The target was an ABM domain-containing protein from Novosphingobium.

Target sequence: MSFGFILDFTAKRGSADEMRSRLLDAVAMSRTEPGNLLCLLMEDPEDTHRFTIFEIYRDEKAIKAHQAAAYTKESAPIIHSLFAKPMEVTRLNTVNWPATKRVTFDEGAG

Starting nanobody, numbered sequentially along the chain: QVQLVESGGGLVQVGGSLRLSCVVSGSNFDNYLVGWYRQAPGKRREMVADIFFDELAFYAGSVKGRFTISRDNAKKTSYLQMNNVKPEDTGVYYCRLSSNRSYWGQGTQVTVSS

Predicted structure:
């Protein structure tokens, strides 16, 4: 059974551009993981300091691999330093995600 | 029902150490972010440390290098090891569990004395 995550971030005043850049890098790296089935960065059209990541992981093993990855450990404290308030994490079970589907993005060609 | 109970607070001398514990019941602790926050009198509650699952921890700049967050999923417990404490570390320390909402404990007082 795959899992969904909704991660909500709010950047400190003056840090929105840096947070966006750091979250884009984190999403790009997460998309290289075989167990990351979907990873999207979105922002609030009414508040440029608020960001949401929605992602789907194949299983528990995939989640643990992400948490253990060197790039995750290196980037996470930097991103955390930009928070205006605590990050919120919502963990969900998927209902109808196709068992064999993984979204791939052509990140090199733009 | 989800309950978080902090313990281990008390009086500690400047430069000393103290270990806080947070026992969580009524939830699947293993899959959630756990954190420690603190509030001094007349100030806003501020983040001290967060830990994702087992591997990934963040710290406020004011405690980095001095405090360590950890968790024991078998005991459904989070720990905050406070070393080299300073007067500005005085306050009420709250445990937080983040799932589809935040759950908070009632807090434990830490008082740093000279």
């Amino acid at each position: 059974m795959s899992f969904g995550f909704i991660l909500d971030f709010t950047a400190k005043r003056g840090s929105a551009d840096e947070m966006r850049s750091r979250l884009l890098d984190a999403v790009a790296m997460s998309r290289t993981e075989p167990g990351n089935l979907l990873c999207l960065l979105m922002e609030d059209p009414e508040d440029t300091h608020r960001f949401t990541i929605f992602e789907i992981y194949r299983d528990e093993k995939a989640i643990k691999a992400h948490q253990a990855a060197a790039y995750t450990k290196e980037s996470a404290p930097i991103i955390h330093s930009l928070f205006a308030k605590p990050m919120e994490v919502t963990r969900l079970n998927t209902v109808n995600w196709p068992a064999t589907k993984r979204v791939t993005f052509d990140e090199g060609a733009g | 029902q989800v309950q978080l109970v902090e313990s281990g607070g008390g009086l500690v001398q400047v430069g000393g150490s103290l270990r806080l514990s947070c026992v969580v019941s009524g939830s699947n602790f293993d899959n959630y972010l756990v954190g420690w926050y603190r509030q001094a009198p007349g100030k806003r509650r501020e983040m001290v440390a967060d830990i994702f699952f087992d591997e990934l921890a963040f710290y406020a700049g004011s405690v980095k290098g001095r405090f360590t967050i950890s968790r024991d999923n078998a005991k459904k417990t989070s720990y905050l090891q406070m070393n080299n404490v300073k007067p500005e570390d005085t306050g009420v320390y709250y445990c937080r569990l983040s799932s589809n909402r935040s759950y908070w404990g009632q807090g434990t007082q830490v008082t740093v004395s000279s």

All structures and binding effects here are model predictions, and experiments might show something different.

## Step 1: Y32Q and S98W

Swapping Y32Q in CDR1 and S98W in CDR3 was expected to weaken the complex relative to the starting template. Binder Y32 had no steady contact, while S98 had hydrogen-bonded to target E88 and the V89 backbone. The variant could not be placed reliably, but tryptophan lacks the hydroxyl for those bonds.

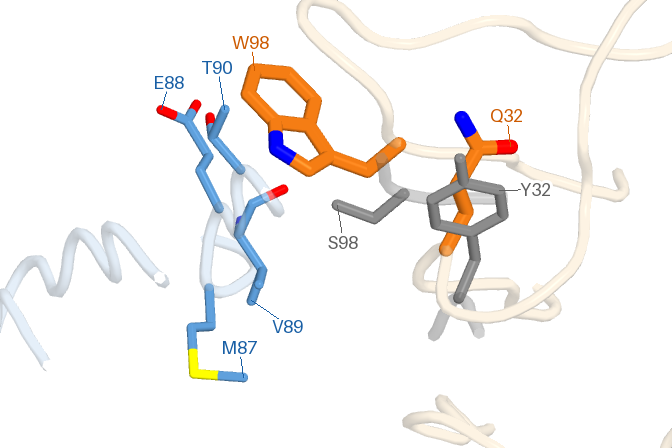
S98W and Y32Q near target M87, E88, V89 and T90, with old side chains gray, new ones orange and target residues blue. In every panel, a dashed line is a polar contact in that particular model; the discussion ignores those that don't recur across predictions.

## Step 2: F52L and D54T

Set against the template, the CDR2 variant F52L/D54T showed inferior predicted binding. Binder F52 had rested on target M87 and V89, and D54 had formed a salt bridge with target K64. The swaps removed a ring and a charge together, and no dependable pose emerged to separate their effects.

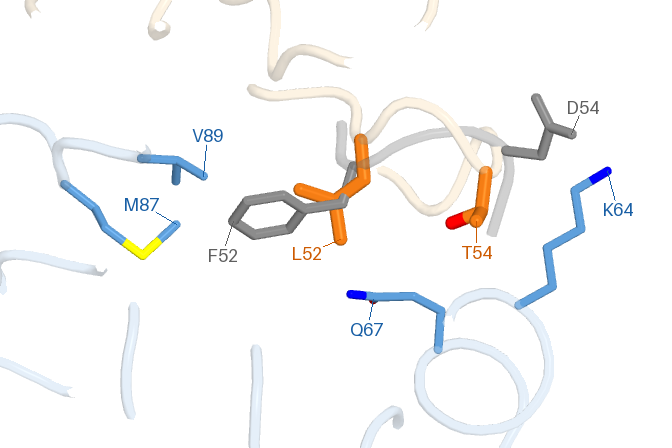
D54T and F52L with target K64, Q67, M87 and V89.

## Step 3: L56T and F58Q

Relative to the template, L56T with F58Q was predicted to bind worse. These CDR2 residues had covered a target helix, L56 against K73 and A76, and F58 against A76, P77 and H80. Polar replacements probably suited this largely nonpolar patch poorly, though the variant's placement was uncertain.

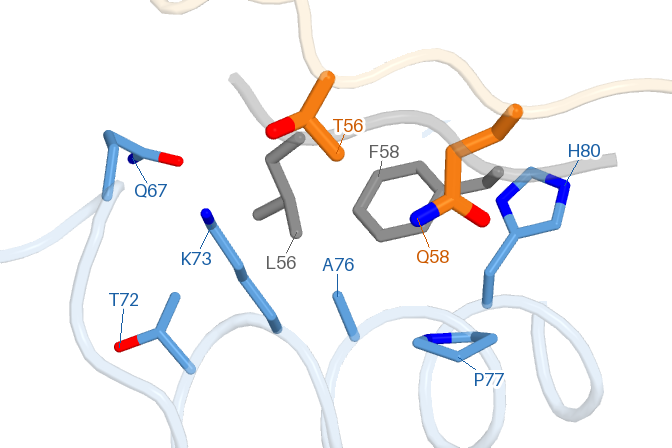
F58Q and L56T with target Q67, T72, K73, A76, P77 and H80.

## Step 4: S98D and S102T

Following S98D and S102T in CDR3, predicted binding was reduced. Both serines had hydrogen-bonded to target E88. Threonine kept a hydroxyl, whereas aspartate would bring a negative charge toward that glutamate. With no trustworthy pose, repulsion remained only a possibility.

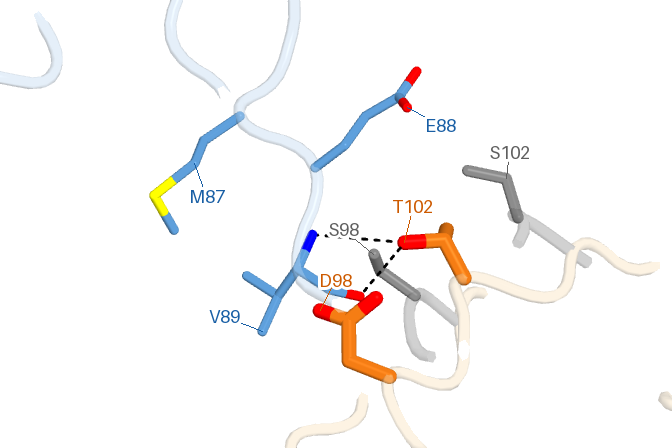
S98D and S102T with target M87, E88 and V89.

## Step 5: D50N and S102R

The computed effect of D50N in CDR2 and S102R in CDR3 was a reduction in binding. Binder D50 had hydrogen-bonded to target H80, and S102 to target E88. Arginine could in principle pair with glutamate, but the complex was too poorly defined to show this or to implicate either swap.

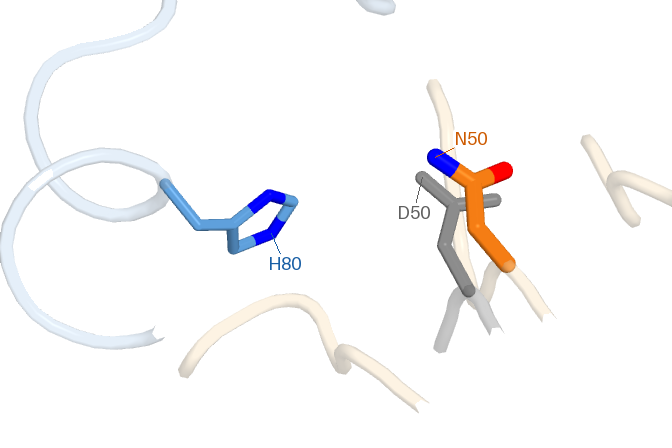
D50N with target H80.

## Step 6: N31D and S99V

The N31D/S99V variant was modelled as about as good a binder as the template. In CDR1, D31 traded asparagine's hydrogen bond to target R91 for a salt bridge, but also lay near the like charge of target E60. In CDR3, S99 had only grazed target V89 and T90, while V99 made a backbone hydrogen bond with T90. Gains and repulsion may have cancelled, and the template stayed.

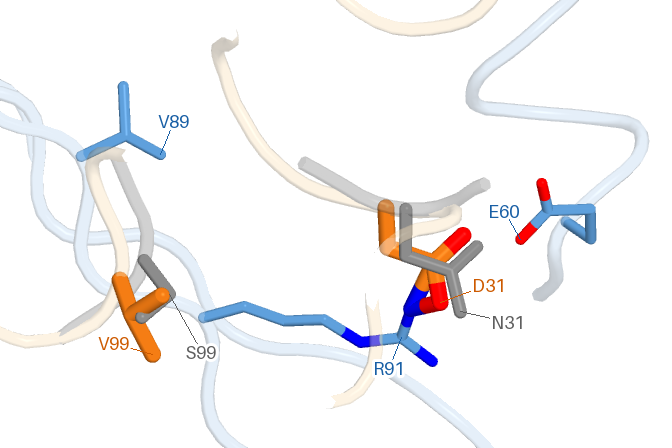
N31D and S99V with target E60, V89 and R91.

## Step 7: F58N

F58N alone was expected to weaken the complex. The binder lost the ring that had lain across target A76, P77 and H80, and no reliable pose remained. This single swap suggested that the patch needed a broad nonpolar face, which a small amide could not supply.

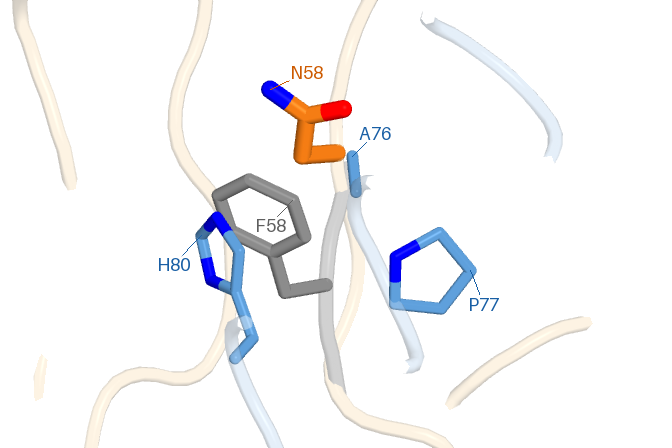
F58N with target A76, P77 and H80.

## Step 8: E55D and L56T

Compared with the template, E55D with L56T gave inferior predicted binding. Binder E55 had leaned on target Q67, and L56 on target K73 and A76. Both side chains became shorter, perhaps too short to reach the helices, but the variant's position was unresolved.

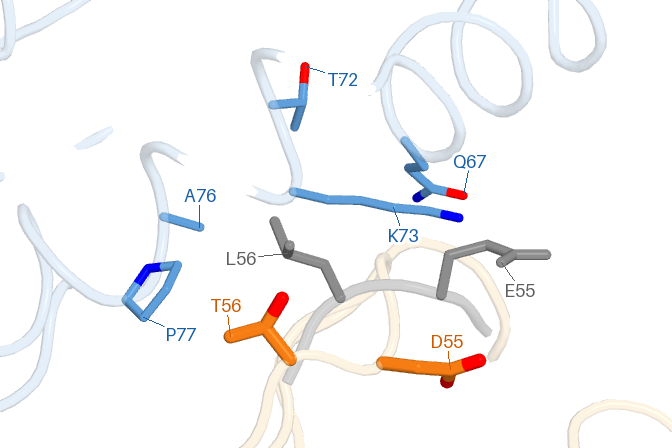
L56T and E55D with target Q67, T72, K73, A76 and P77.

## Step 9: L56W and S98K

L56W with S98K was predicted to bind worse than the template. Binder L56 had fitted against target K73 and A76, and S98 had bonded to target E88 and V89. Both replacements were much larger, so crowding was plausible despite lysine's complementary charge. No credible pose confirmed it.

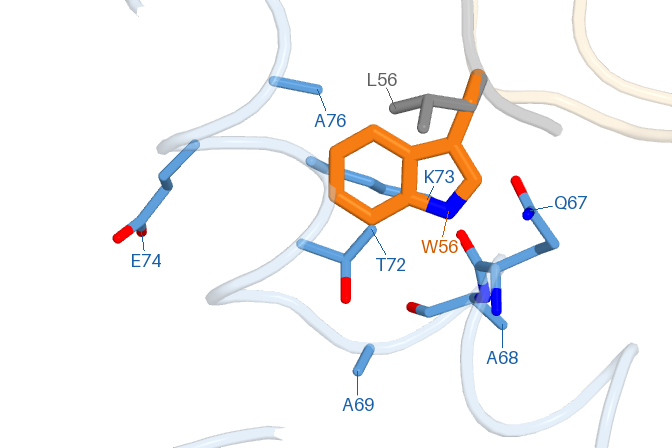
L56W, laid onto the earlier design's pose, with target Q67, A68, A69, T72, K73, E74 and A76.

## Step 10: F53V and L56R

After F53V and L56R, modelled binding was reduced. Binder F53 had touched target F5 and Q67, and valine offered less surface. Arginine at binder position 56 would put a positive charge near target K73. The pose was unreliable, and neither swap could be singled out.

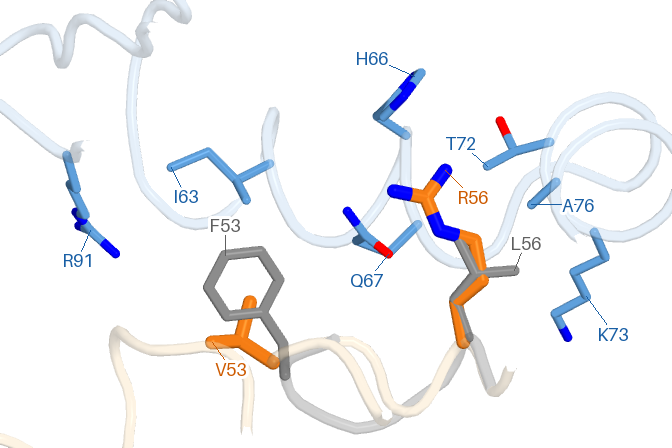
L56R and F53V, laid onto the earlier design's pose, with target I63, H66, Q67, T72, K73, A76 and R91.

## Step 11: Y32Q and N100R

The predicted effect of Y32Q and N100R on binding was an improvement. Binder position 32 had no steady contact before or after. In CDR3, N100 had only brushed target V89 and T90, whereas the longer R100 lay against T90. That packing may have helped, although it was not tested alone. Both swaps entered the template.

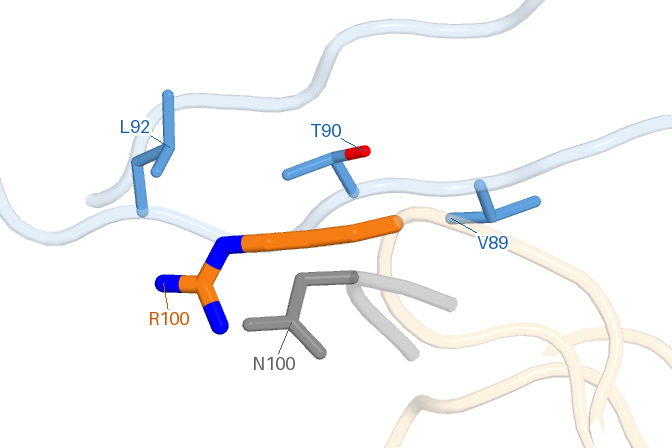
N100R with target V89, T90 and L92.

## Step 12: N31F and F53A

The N31F/F53A variant was computed to be a better binder than the template. Binder N31 had hydrogen-bonded to target R91, while F31 nestled against target F5, E60, I63 and K64. Binder F53 had covered target F5, I63 and Q67, but A53 just skimmed Q67. Binder E55 also gained contact with target K73.

The CDR1 ring thus appeared to take over a hydrophobic patch vacated by the CDR2 ring. Both swaps were carried forward.

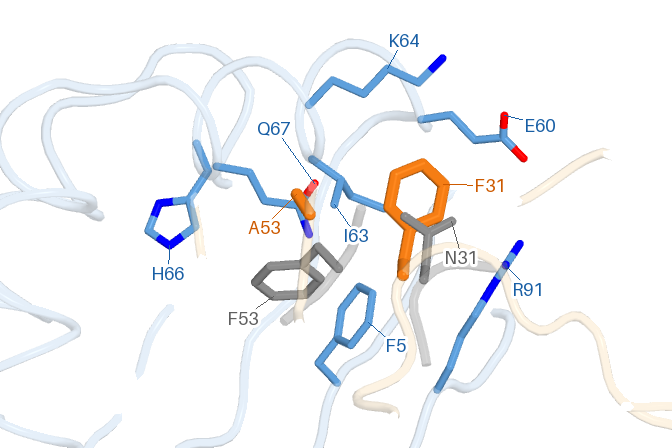
N31F and F53A with target F5, E60, I63, K64, H66, Q67 and R91.

## Step 13: N28D and F58L

N28D with F58L was expected to weaken the complex greatly. In CDR1, N28 had rested on target R91, which D28 hardly reached. Binder L58 still touched target A76, P77 and H80, though perhaps less fully than the ring. The binder also lost D30's backbone hydrogen bond to R91, F31's contact with K64 and E55's with K73. Either swap could have been responsible.

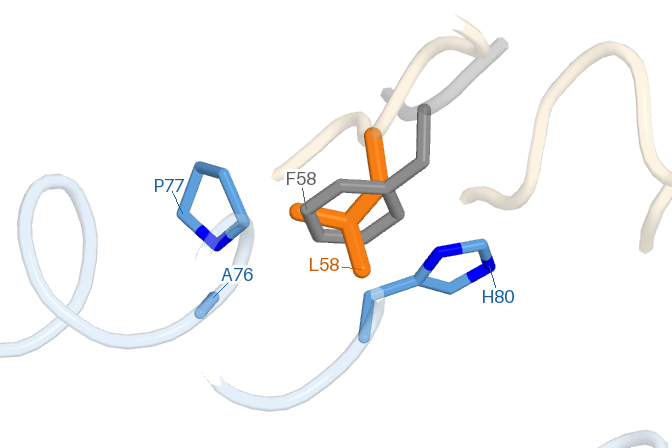
F58L with target A76, P77 and H80.

## Step 14: D54E

Set against the template, D54E in CDR2 showed superior predicted binding. Binder D54 no longer had a steady target contact, and E54 made none either. Elsewhere, binder Q32 and S98 gained hydrogen bonds to the backbones of target V89 and M87, respectively, and A53 settled against Q67. Binder R96 and S98 lost their bonds to target E88, and D30 its bond to R91. These mixed, indirect changes did not clearly explain the gain. E54 was kept.

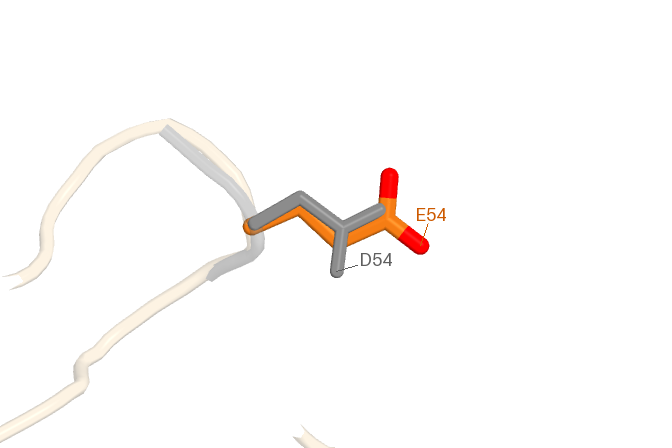
D54E, with no target residue close enough to be drawn.

## Step 15: F52L and A57K

F52L with A57K, both in CDR2, was predicted to bind better than the template. Binder L52 touched target M87 as phenylalanine had, and position 57 made no steady contact either way. Binder E55 lost a salt bridge with target K73, and R96 a hydrogen bond to the M87 backbone, so contacts left the gain unexplained. F52L had fared differently in step 2, with another partner and template. Both swaps were retained.

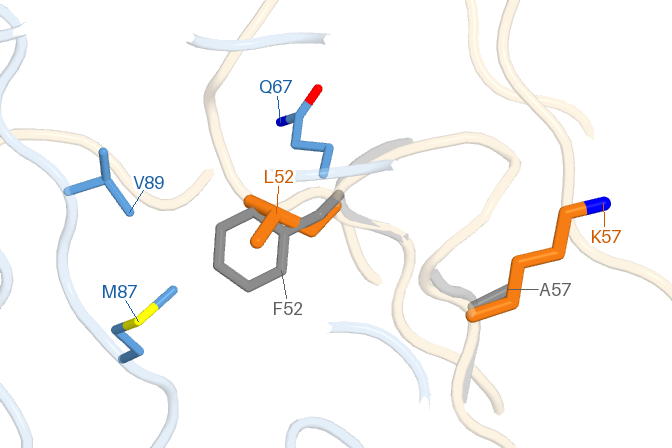
F52L and A57K with target Q67, M87 and V89.

## Step 16: V34I and S98W

Following V34I and S98W, predicted binding was sharply reduced. Position 34 in CDR1 had no steady target contact in either form. Binder W98 lay on target E88 and V89, giving up serine's hydrogen bond to the M87 backbone, and binder S99 lost its backbone bond with V89. The bulky ring may have pushed CDR3 off the target strand.

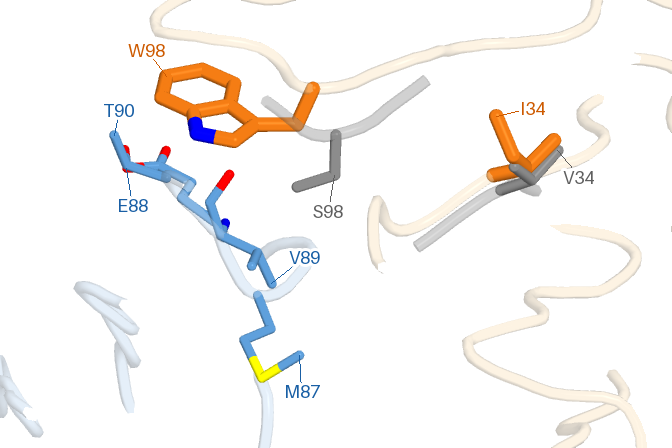
S98W and V34I with target M87, E88, V89 and T90.

## Step 17: N28E and S98W

The computed effect of N28E with S98W was a large reduction in binding. Binder N28 had scarcely met target R91, whereas E28 formed a salt bridge with it, and binder F31 gained contact with target F3. W98 again rested on target E88 and V89, and the same two hydrogen bonds to the target backbone disappeared.

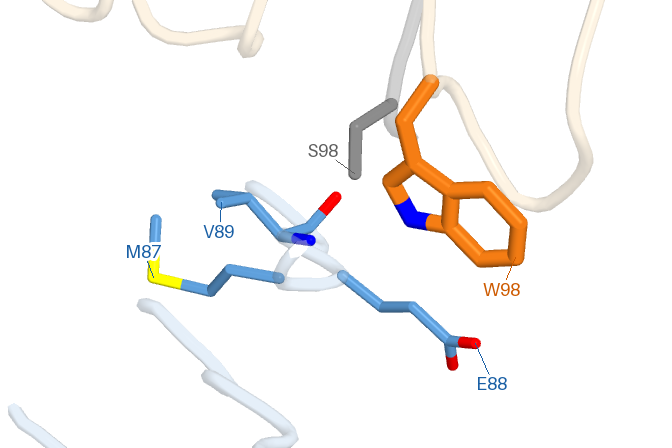
S98W with target M87, E88 and V89.

## Step 18: N28E

The N28E variant was modelled as about as good a binder as the template, which was left unchanged. The salt bridge to target R91 and binder F31's contact with target F3 both returned, without clear benefit. Exposed ion pairs often gain little over contact with water. The comparison pointed to S98W as the source of the loss in step 17.

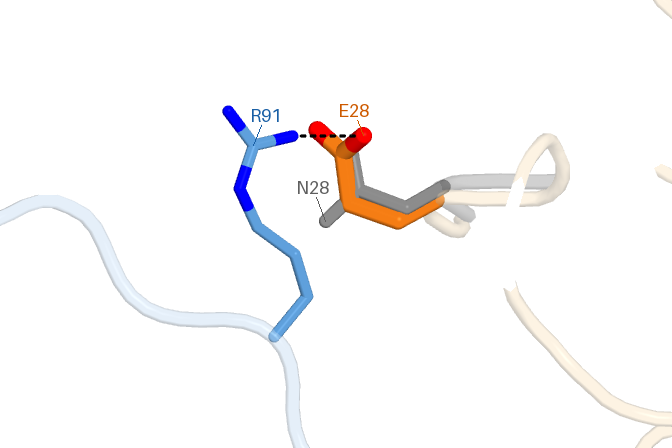
N28E with target R91.

## Step 19: S98M

S98M was expected to weaken the complex. Binder M98 touched target P86 and made a backbone hydrogen bond with V89, but serine's bond to M87 vanished. Binder S99 lost its own bond to V89, and L52 its contact with M87. Even a flexible side chain seemed to disturb the fit along this strand.

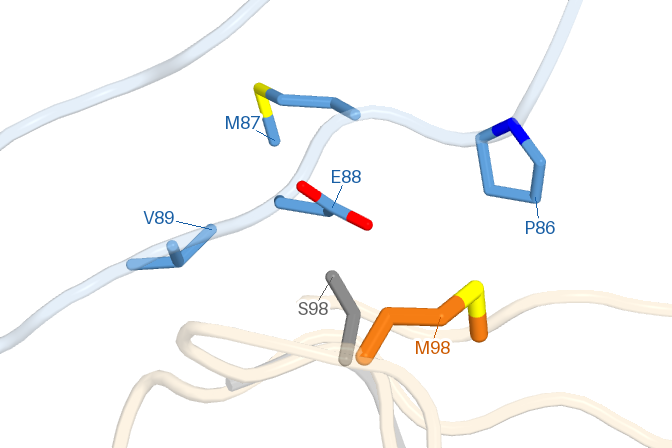
S98M with target P86, M87, E88 and V89.

## The final design

The best design was the template from step 15, carrying N31F, Y32Q, F52L, F53A, D54E, A57K and N100R. It was predicted to bind far better than the start, with a confidently modelled interface.

Final sequence: QVQLVESGGGLVQVGGSLRLSCVVSGSNFDFQLVGWYRQAPGKRREMVADILAEELKFYAGSVKGRFTISRDNAKKTSYLQMNNVKPEDTGVYYCRLSSRRSYWGQGTQVTVSS

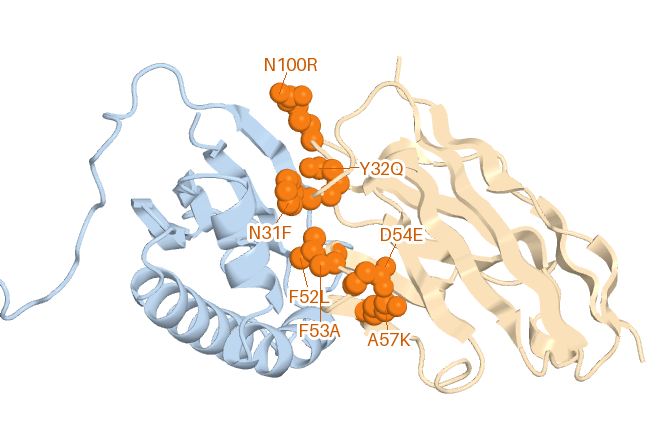
The whole final complex, with the target pale blue, the binder pale orange and side chains that differ from the start as orange spheres.

## What the predictions favored

On the target's helical side, the predictions favored nonpolar cover: binder F58 over target A76, P77 and H80, and binder L56 against Q67, T72 and K73. Every variant altering either fared worse, though only F58N was tested alone. Binder F31, introduced together with the small A53, covered target F5 and I63, and leucine sufficed at binder position 52 against M87.

Along target M87 to T90, the predictions favored close hydrogen bonding, with binder Q32, S98 and S99 engaging the backbone and R100 lying on T90. In the final model, binder R96 and S102 paired with target E88, and binder D50 with H80.

The clearest things to avoid were a small polar residue at binder position 58 and a larger replacement for serine at 98. Adding a salt bridge to target R91 brought no clear predicted gain.